Q: What surface of the target does this nanobody cover?

A: A patch of PTS sugar transporter subunit IIA, from Enterococcaceae, where hydrophobic side chains on strands and helices lie beside largely polar loops.

Q: Here is the target: MQQGRILKVGEQAVDKEENILIFFGENITEGLRPYSVVQSIDEPEKIELSVGDKILFGQQEYQVTYVGRLVNQNLQTIQHTSFVFSDEPQDKLTSSVYLTPAKLPDISAGMTITYC

And the starting nanobody: EVQLVESGGGVVQPGGSLRLSCAASGFTFSSYDMHWVRQAPGKGPEWVSSIARIKSITLYADSVKGRFTISRDNSKNTLYLQMNSLRPEDTALYYCARTNDDDYLGIETGSYIDYSSQGTLVTVSS

Here is the predicted structure of the unmutated complex.
């Protein structure tokens, strides 16, 4: 179990018509910050997501239903993934994690993210 | 067969404007991030701008930020680059490009250009 913290939520990171949140670590390219959620994960090298695992945004619990083949490497190195809150698969990009339920969590700077 | 065909190049005075278009076919345009790249005479390729398939994410090289605007119209399978306040150093062959589908943002995660157009020449001179 690893924990991260949301450092900043970009001005355009949340769009109610798109059930996608794009996460990056602190070394994110400046032009991407407005569209992204910046996190800092404690010991990110230990992240190993699998289908059936749980992710908590604060106390809001989600279950992993898909893990793209680059997700664990990206989380371990640059703390990046795209969380897709959808029960209907559309794009299954190699950098994406699908989560259920199909509802965006409430997020804010300072929130703890728990990778169970 | 994937095809990208650009148009809109030409000769323009400093301070002028041009709009480039890139017509796409042979793939689901809305499912791909798209890019503009330029190559000045005697130099290597230079990334200009990108537009993502989601969230209307747009990215620009520092050299063009504030002067160029990338856009797309998915209903017409067309990518655009509006170039304003053109300078002689903007003179280049401009081409549009598609990246593979590894990630929504491509640039940070190892995506690469898999198809590009042949290019349209933009000349900015007195």
């Amino acid at each position: 179990m690893q924990q991260g913290r949301i450092l900043k939520v970009g001005e355009q990171a949340v769009d109610k018509e798109e059930n996608i949140l794009i996460f990056f670590g602190e070394n994110i390219t400046e032009g991407l910050r407005p569209y992204s959620v910046v996190q800092s994960i404690d010991e990110p090298e230990k992240i190993e997501l699998s289908v059936g695992d749980k992710i908590l945004f604060g106390q809001q619990e989600y279950q992993v239903t898909y893990v793209g083949r680059l997700v664990n490497q990206n989380l371990q190195t640059i703390q990046h993934t795209s969380f897709v809150f959808s029960d209907e698969p559309q794009d299954k990009l190699t950098s994406s994690v699908y989560l259920t339920p199909a509802k965006l969590p409430d997020i804010s700077a300072g929130m703890t993210i728990t990778y169970c | 067969e994937v095809q990208l065909v650009e148009s809109g190049g030409g000769v323009v005075q400093p301070g002028g404007s041009l709009r480039l278009s890139c017509a796409a076919s042979g793939f689901t345009f809305s499912s791909y991030d798209m890019h503009w790249v330029r190559q000045a005479p005697g130099k290597g390729p230079e990334w200009v701008s990108s537009i993502a398939r989601i969230k209307s994410i747009t990215l620009y090289a520092d050299s063009v930020k504030g002067r160029f605007t990338i856009s797309r119209d998915n209903s017409k399978n067309t990518l655009y680059l509006q170039m304003n306040s053109l300078r002689p150093e903007d003179t280049a062959l401009y081409y549009c490009a598609r990246t593979n589908d590894d990630d929504y943002l491509g640039i940070e995660t190892g995506s690469y250009i898999d198809y590009s157009s042949q290019g349209t020449l933009v000349t900015v001179s007195s």

How should I read the results?

A: Structures, and verdicts on whether binding rises, falls or holds, are computed rather than measured. Numbering is sequential along each chain, not by an antibody scheme.

Q: Would Lys55→Leu, Thr58→Lys, Ser111→Ala and Tyr112→Gly be a gain or a loss for binding?

A: A predicted gain, making this variant the baseline. Position 55 gives up a salt bridge to target Glu18 and hydrogen bonds to the target backbone at Ala13 and Ile20. Leucine keeps the backbone bond to Glu18 and nestles against it and target Ile20 and Ile22, plausibly suiting those greasy neighbours. Binder Asp102 gains contacts too, while the other substituted positions hardly engage, but no substitution can take sole credit.

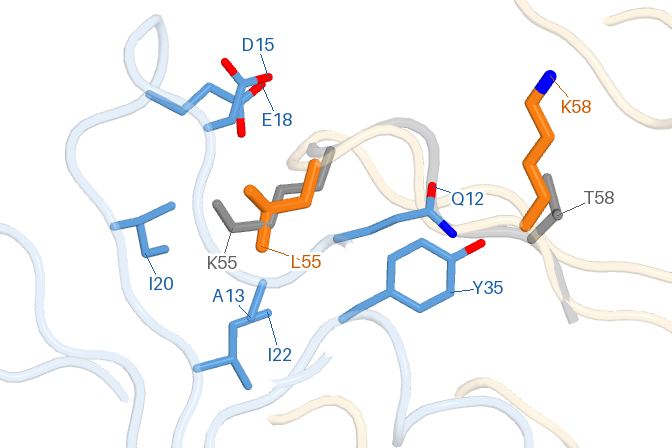
Lys55→Leu and Thr58→Lys near target Glu18, Ile20 and Tyr35, with old side chains gray, new ones orange and target residues blue. The close-ups each come from a single predicted structure, whose polar contacts are dashed; some don't hold up in repeat predictions, and the text doesn't count them.

Q: Would Leu55→Gly with Tyr104→Phe be a step backward?

A: Yes, predicted binding worsens sharply, with no reliable placement on the target. Glycine removes the side chain covering target Ile20 and Ile22, which may matter more than tyrosine's lost hydroxyl.

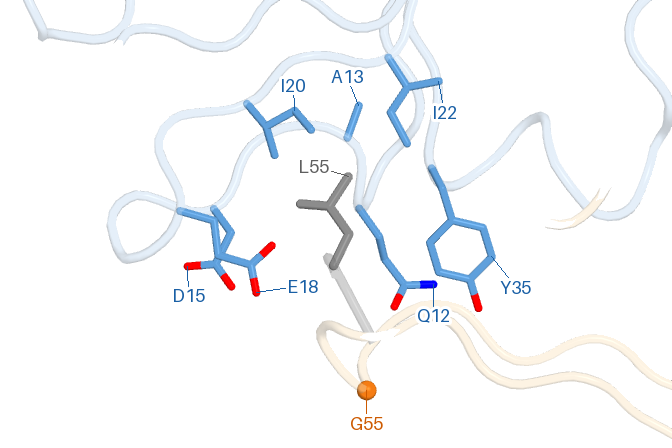
Leu55→Gly overlaid on the earlier pose, near target Ile20 and Ile22.

Q: Are Leu55→Ala, Ser56→Phe, Lys58→Phe and Leu105→Ile likely to strengthen binding?

A: No, they probably weaken it greatly, and no convincing complex emerges. Alanine shrinks a hydrophobic contact, two rings may crowd target Tyr35, and isoleucine reshapes the side chain against target Ile78 and His80.

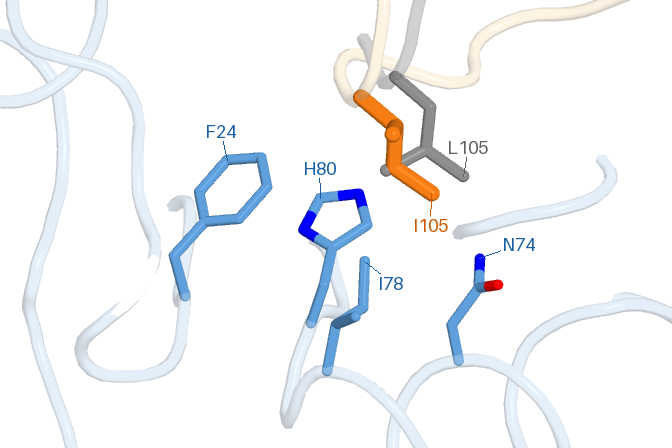
Leu105→Ile near target Ile78 and His80.

Q: Would Leu55→Asp with Asp102→Glu be a gain or a loss?

A: A large predicted loss, with the docking uncertain. Aspartate brings charge to a hydrophobic spot. Binder Asp102 hydrogen-bonds to target Thr94, Ser95 and Ser96, and glutamate may be too long for that network.

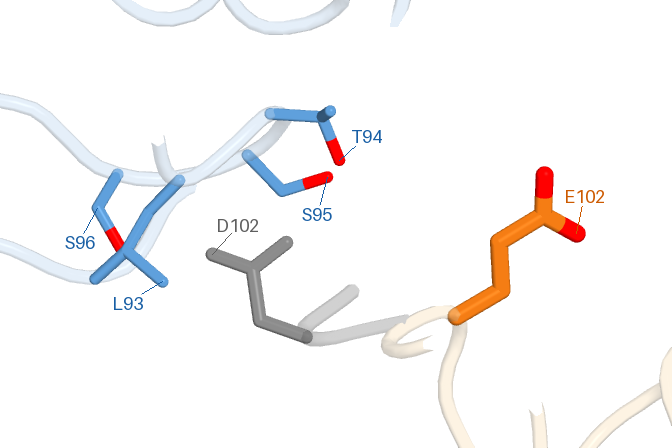
Asp102→Glu overlaid on the earlier pose, beside target Leu93 through Ser96.

Q: Would Leu105→Thr set the binder back?

A: No, it is a predicted step forward and becomes the baseline. Both side chains rest on target Ile78 and His80, so the contacts don't explain it. A smaller, more polar group may suit the histidine's surroundings.

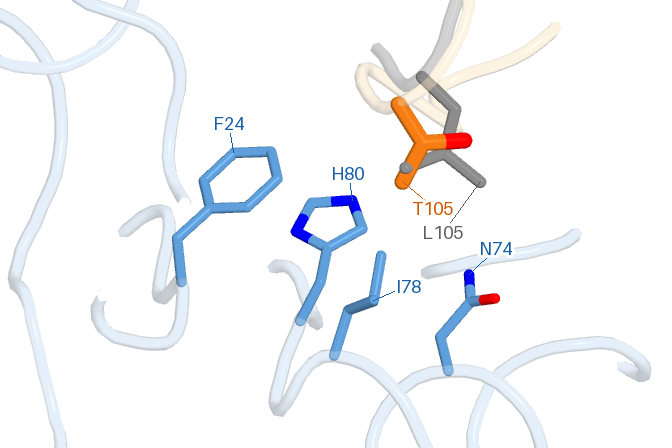
Leu105→Thr near target Ile78 and His80.

Q: Are Leu55→Ser, Ser56→Phe, Asp103→Gly and Tyr104→Thr likely to tighten binding?

A: No, it is probably far weaker, and the binder finds no dependable position. The variant removes the ring lying against target Ile22, Phe24 and His80, the aspartate against target Ser95, and the leucine, so blame may be shared.

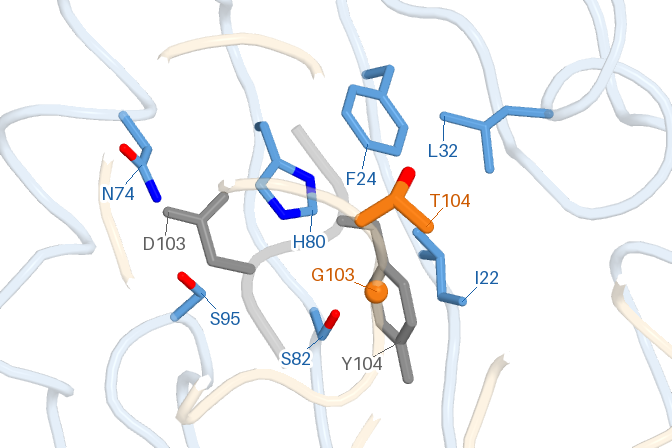
Tyr104→Thr and Asp103→Gly near target Phe24, His80 and Ser95.

Q: Ser56→Gly with Thr109→Arg: gain or loss?

A: A computed gain, and the new baseline. The contacts offer no explanation: position 56 still only grazes target Tyr35, and 109 has no lasting partner. Glycine might let the binder's loop turn more comfortably.

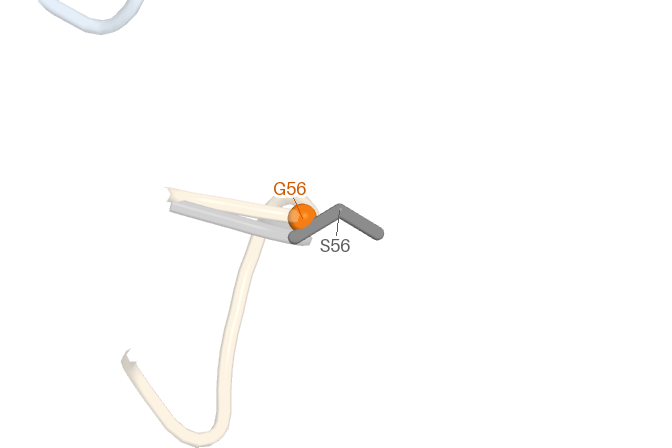
Ser56→Gly, with no target residue close enough to draw.

Q: Would Tyr104→Pro be a step backward?

A: Yes, modelled binding worsens greatly. Tyrosine lies against target Ile22, Phe24 and His80, with a backbone hydrogen bond to the histidine. Proline, lacking an aromatic ring and a backbone NH, merely brushes target Asn74, Ile78 and His80. Binder Lys58 and Asp102 also lose contacts, suggesting that tyrosine steadies the wider interface.

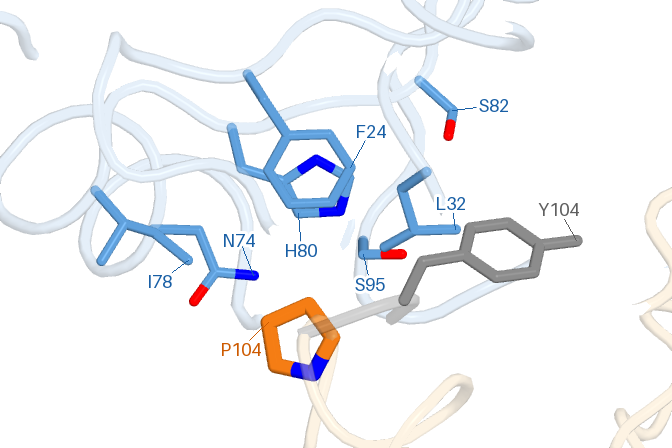
Tyr104→Pro near target Phe24, Ile78 and His80.

Q: Are Ile57→Met, Lys58→Leu, Leu59→Pro and Asp103→Glu likely to help?

A: No, they probably hurt badly, leaving no trustworthy bound structure. In the baseline, binder positions 57 to 59 meet target Gly31, Leu32 and Tyr35. Proline may distort that stretch, though its effect isn't isolated.

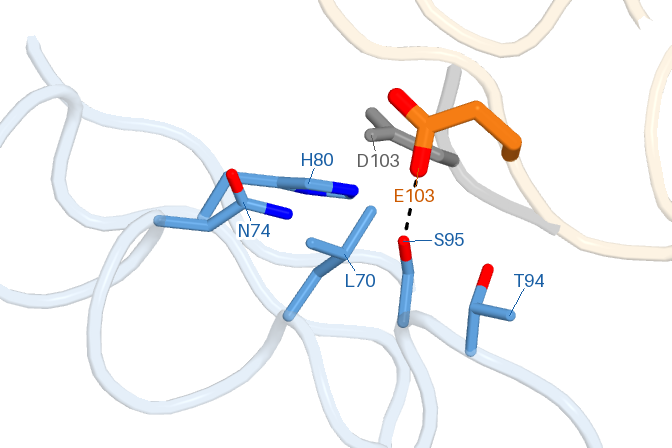
Asp103→Glu near target His80 and Ser95.

Q: Would Leu55→Met, Gly56→Ser, Thr105→Leu and Ala111→Ser bring a gain or a loss?

A: A heavy predicted loss. Methionine lacks leucine's contact with target Ile20 and its backbone bond to target Glu18, while position 105 trades target His80 for Phe24. Three substitutions are reversions, so methionine may not be responsible.

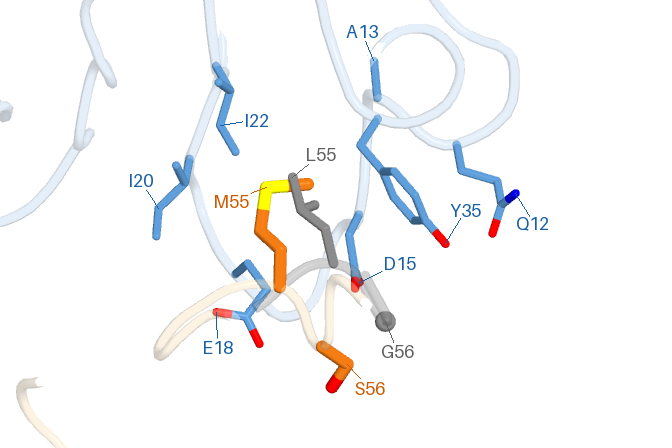
Leu55→Met and Gly56→Ser near target Glu18, Ile20 and Ile22.

Q: Would Ser31→Asp with Tyr104→Pro be a setback?

A: Yes, a severe one is predicted. Binder position 31 has no stable contact either way. Proline only skims target His80 and Ser95, and binder Asp102 loses its hold on that serine, again implicating the missing tyrosine.

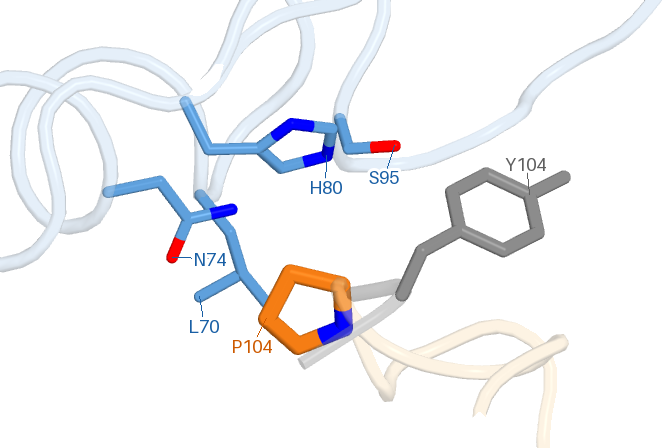
Tyr104→Pro near target His80 and Ser95, with the old binder overlaid on the new pose.

Q: Is Tyr104→Pro with Gly106→Leu likely to strengthen binding?

A: No, it probably weakens it greatly. Proline reaches target Leu32 but keeps none of tyrosine's partners, and the new leucine finds no consistent contact to compensate.

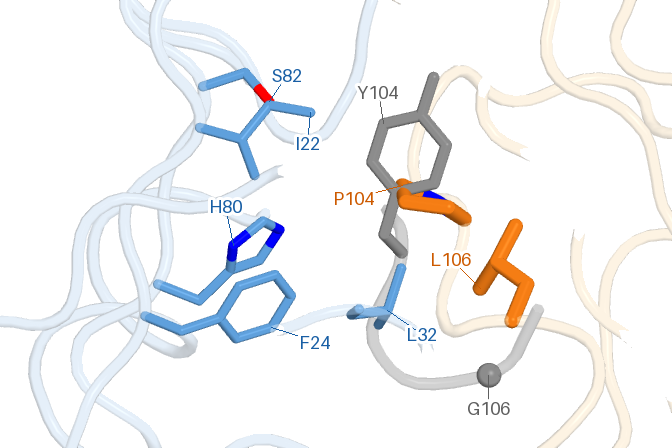
Tyr104→Pro and Gly106→Leu near target Phe24, Leu32 and His80.

Q: Is Gly56→Leu with Glu108→His a gain or a loss?

A: A large computed loss, with no clear binding arrangement. Glutamate touches and hydrogen-bonds to target Thr29, which histidine may not manage, and leucine may strain the loop at 56.

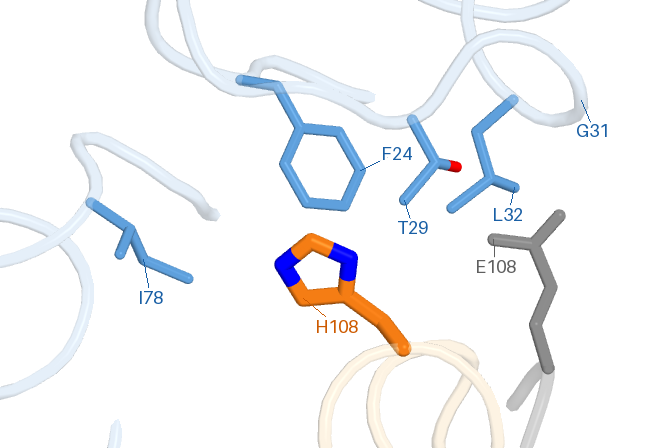
Glu108→His overlaid on the earlier pose, near target Thr29 and Leu32.

Q: Would Leu55→Phe, Ile57→Leu, Leu59→Val and Glu108→Asp be a step backward?

A: Yes, predicted binding falls steeply. Valine loses target Leu32, but position 57 picks it up, phenylalanine adds contact with target Asp15 while losing the backbone bond to Glu18, and aspartate still bonds to target Thr29. These shifts hardly explain so large a drop.

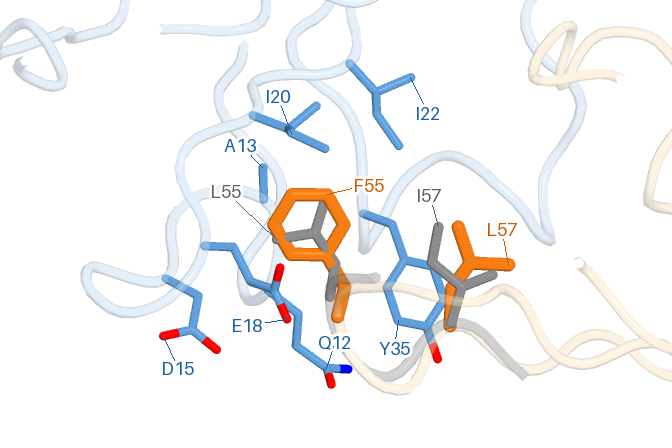
Leu55→Phe and Ile57→Leu near target Asp15, Glu18 and Tyr35.

Q: Is Tyr104→Asp with Ile107→Leu likely to improve binding?

A: No, it probably becomes much weaker, and the complex is left unresolved. A carboxylate seems ill suited to target Ile22 and Phe24, and leucine may alter position 107's fit against target Leu32.

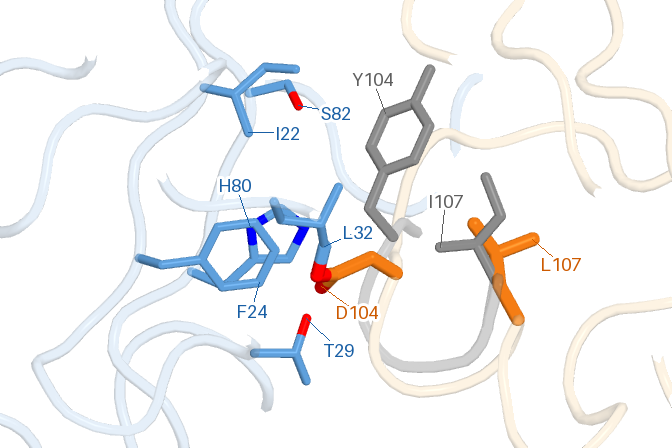
Tyr104→Asp and Ile107→Leu near target Ile22, Phe24 and Leu32.

Q: Would Ile54→Phe, Leu59→Met, Asp102→Tyr and Tyr104→Asn be a gain or a loss?

A: A major predicted loss. Position 102 forfeits its hydrogen bonds to target Thr94 through Ser96, and asparagine scarcely reaches target His80. Positions 54 and 59 retain some packing, and binder Ser31 gains a bond to target Asp91, apparently too little in return.

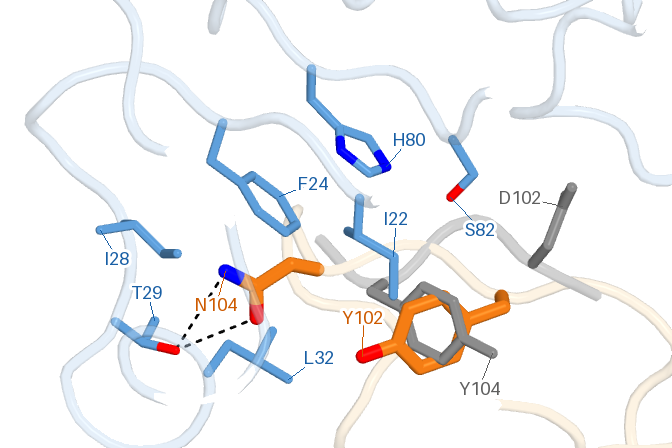
Asp102→Tyr and Tyr104→Asn near target Ile22, Phe24 and His80.

Q: Would Gly56→Trp move the binder backward?

A: Yes, expected binding is far worse. Tryptophan makes only glancing contact with target Tyr35, as glycine does, and with target Asp15. The contacts don't account for the result; the loop may need glycine's small size or flexibility.

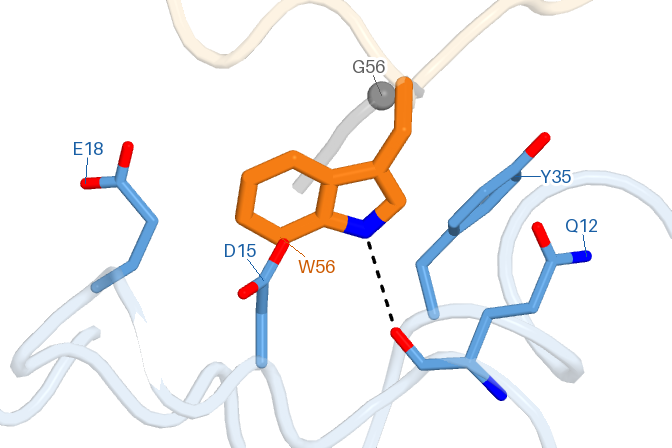
Gly56→Trp near target Asp15 and Tyr35.

Q: Which design comes out best overall?

A: The baseline carrying Lys55→Leu, Ser56→Gly, Thr58→Lys, Leu105→Thr, Thr109→Arg, Ser111→Ala and Tyr112→Gly. It is predicted to bind far better than the start, with moderate confidence in its interface.

Its sequence is: EVQLVESGGGVVQPGGSLRLSCAASGFTFSSYDMHWVRQAPGKGPEWVSSIARILGIKLYADSVKGRFTISRDNSKNTLYLQMNSLRPEDTALYYCARTNDDDYTGIERGAGIDYSSQGTLVTVSS

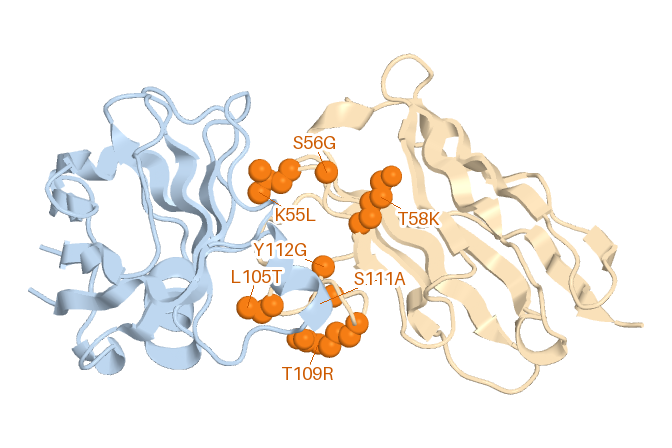
The final complex, with the target pale blue, the binder pale orange and side chains differing from the start as orange spheres.

Q: So what does this target want from a binder?

A: The predictions favor hydrophobic cover for target Ile20, Ile22 and Phe24, supplied by binder Ile54, Leu55 and Tyr104, and a short acid, binder Asp102, bonding to target Thr94 through Ser96. Binder Ile57, Leu59 and Ile107 cover the target's helical patch at Gly31, Leu32 and Tyr35, while binder Glu108 reaches target Thr29.

Single substitutions give the firmest preferences: tyrosine over proline at 104, threonine over leucine at 105, and glycine over tryptophan at 56. The predictions also discourage shrinking or charging Leu55, enlarging Asp102 and putting small polar residues at 104, though those lessons come from combined changes.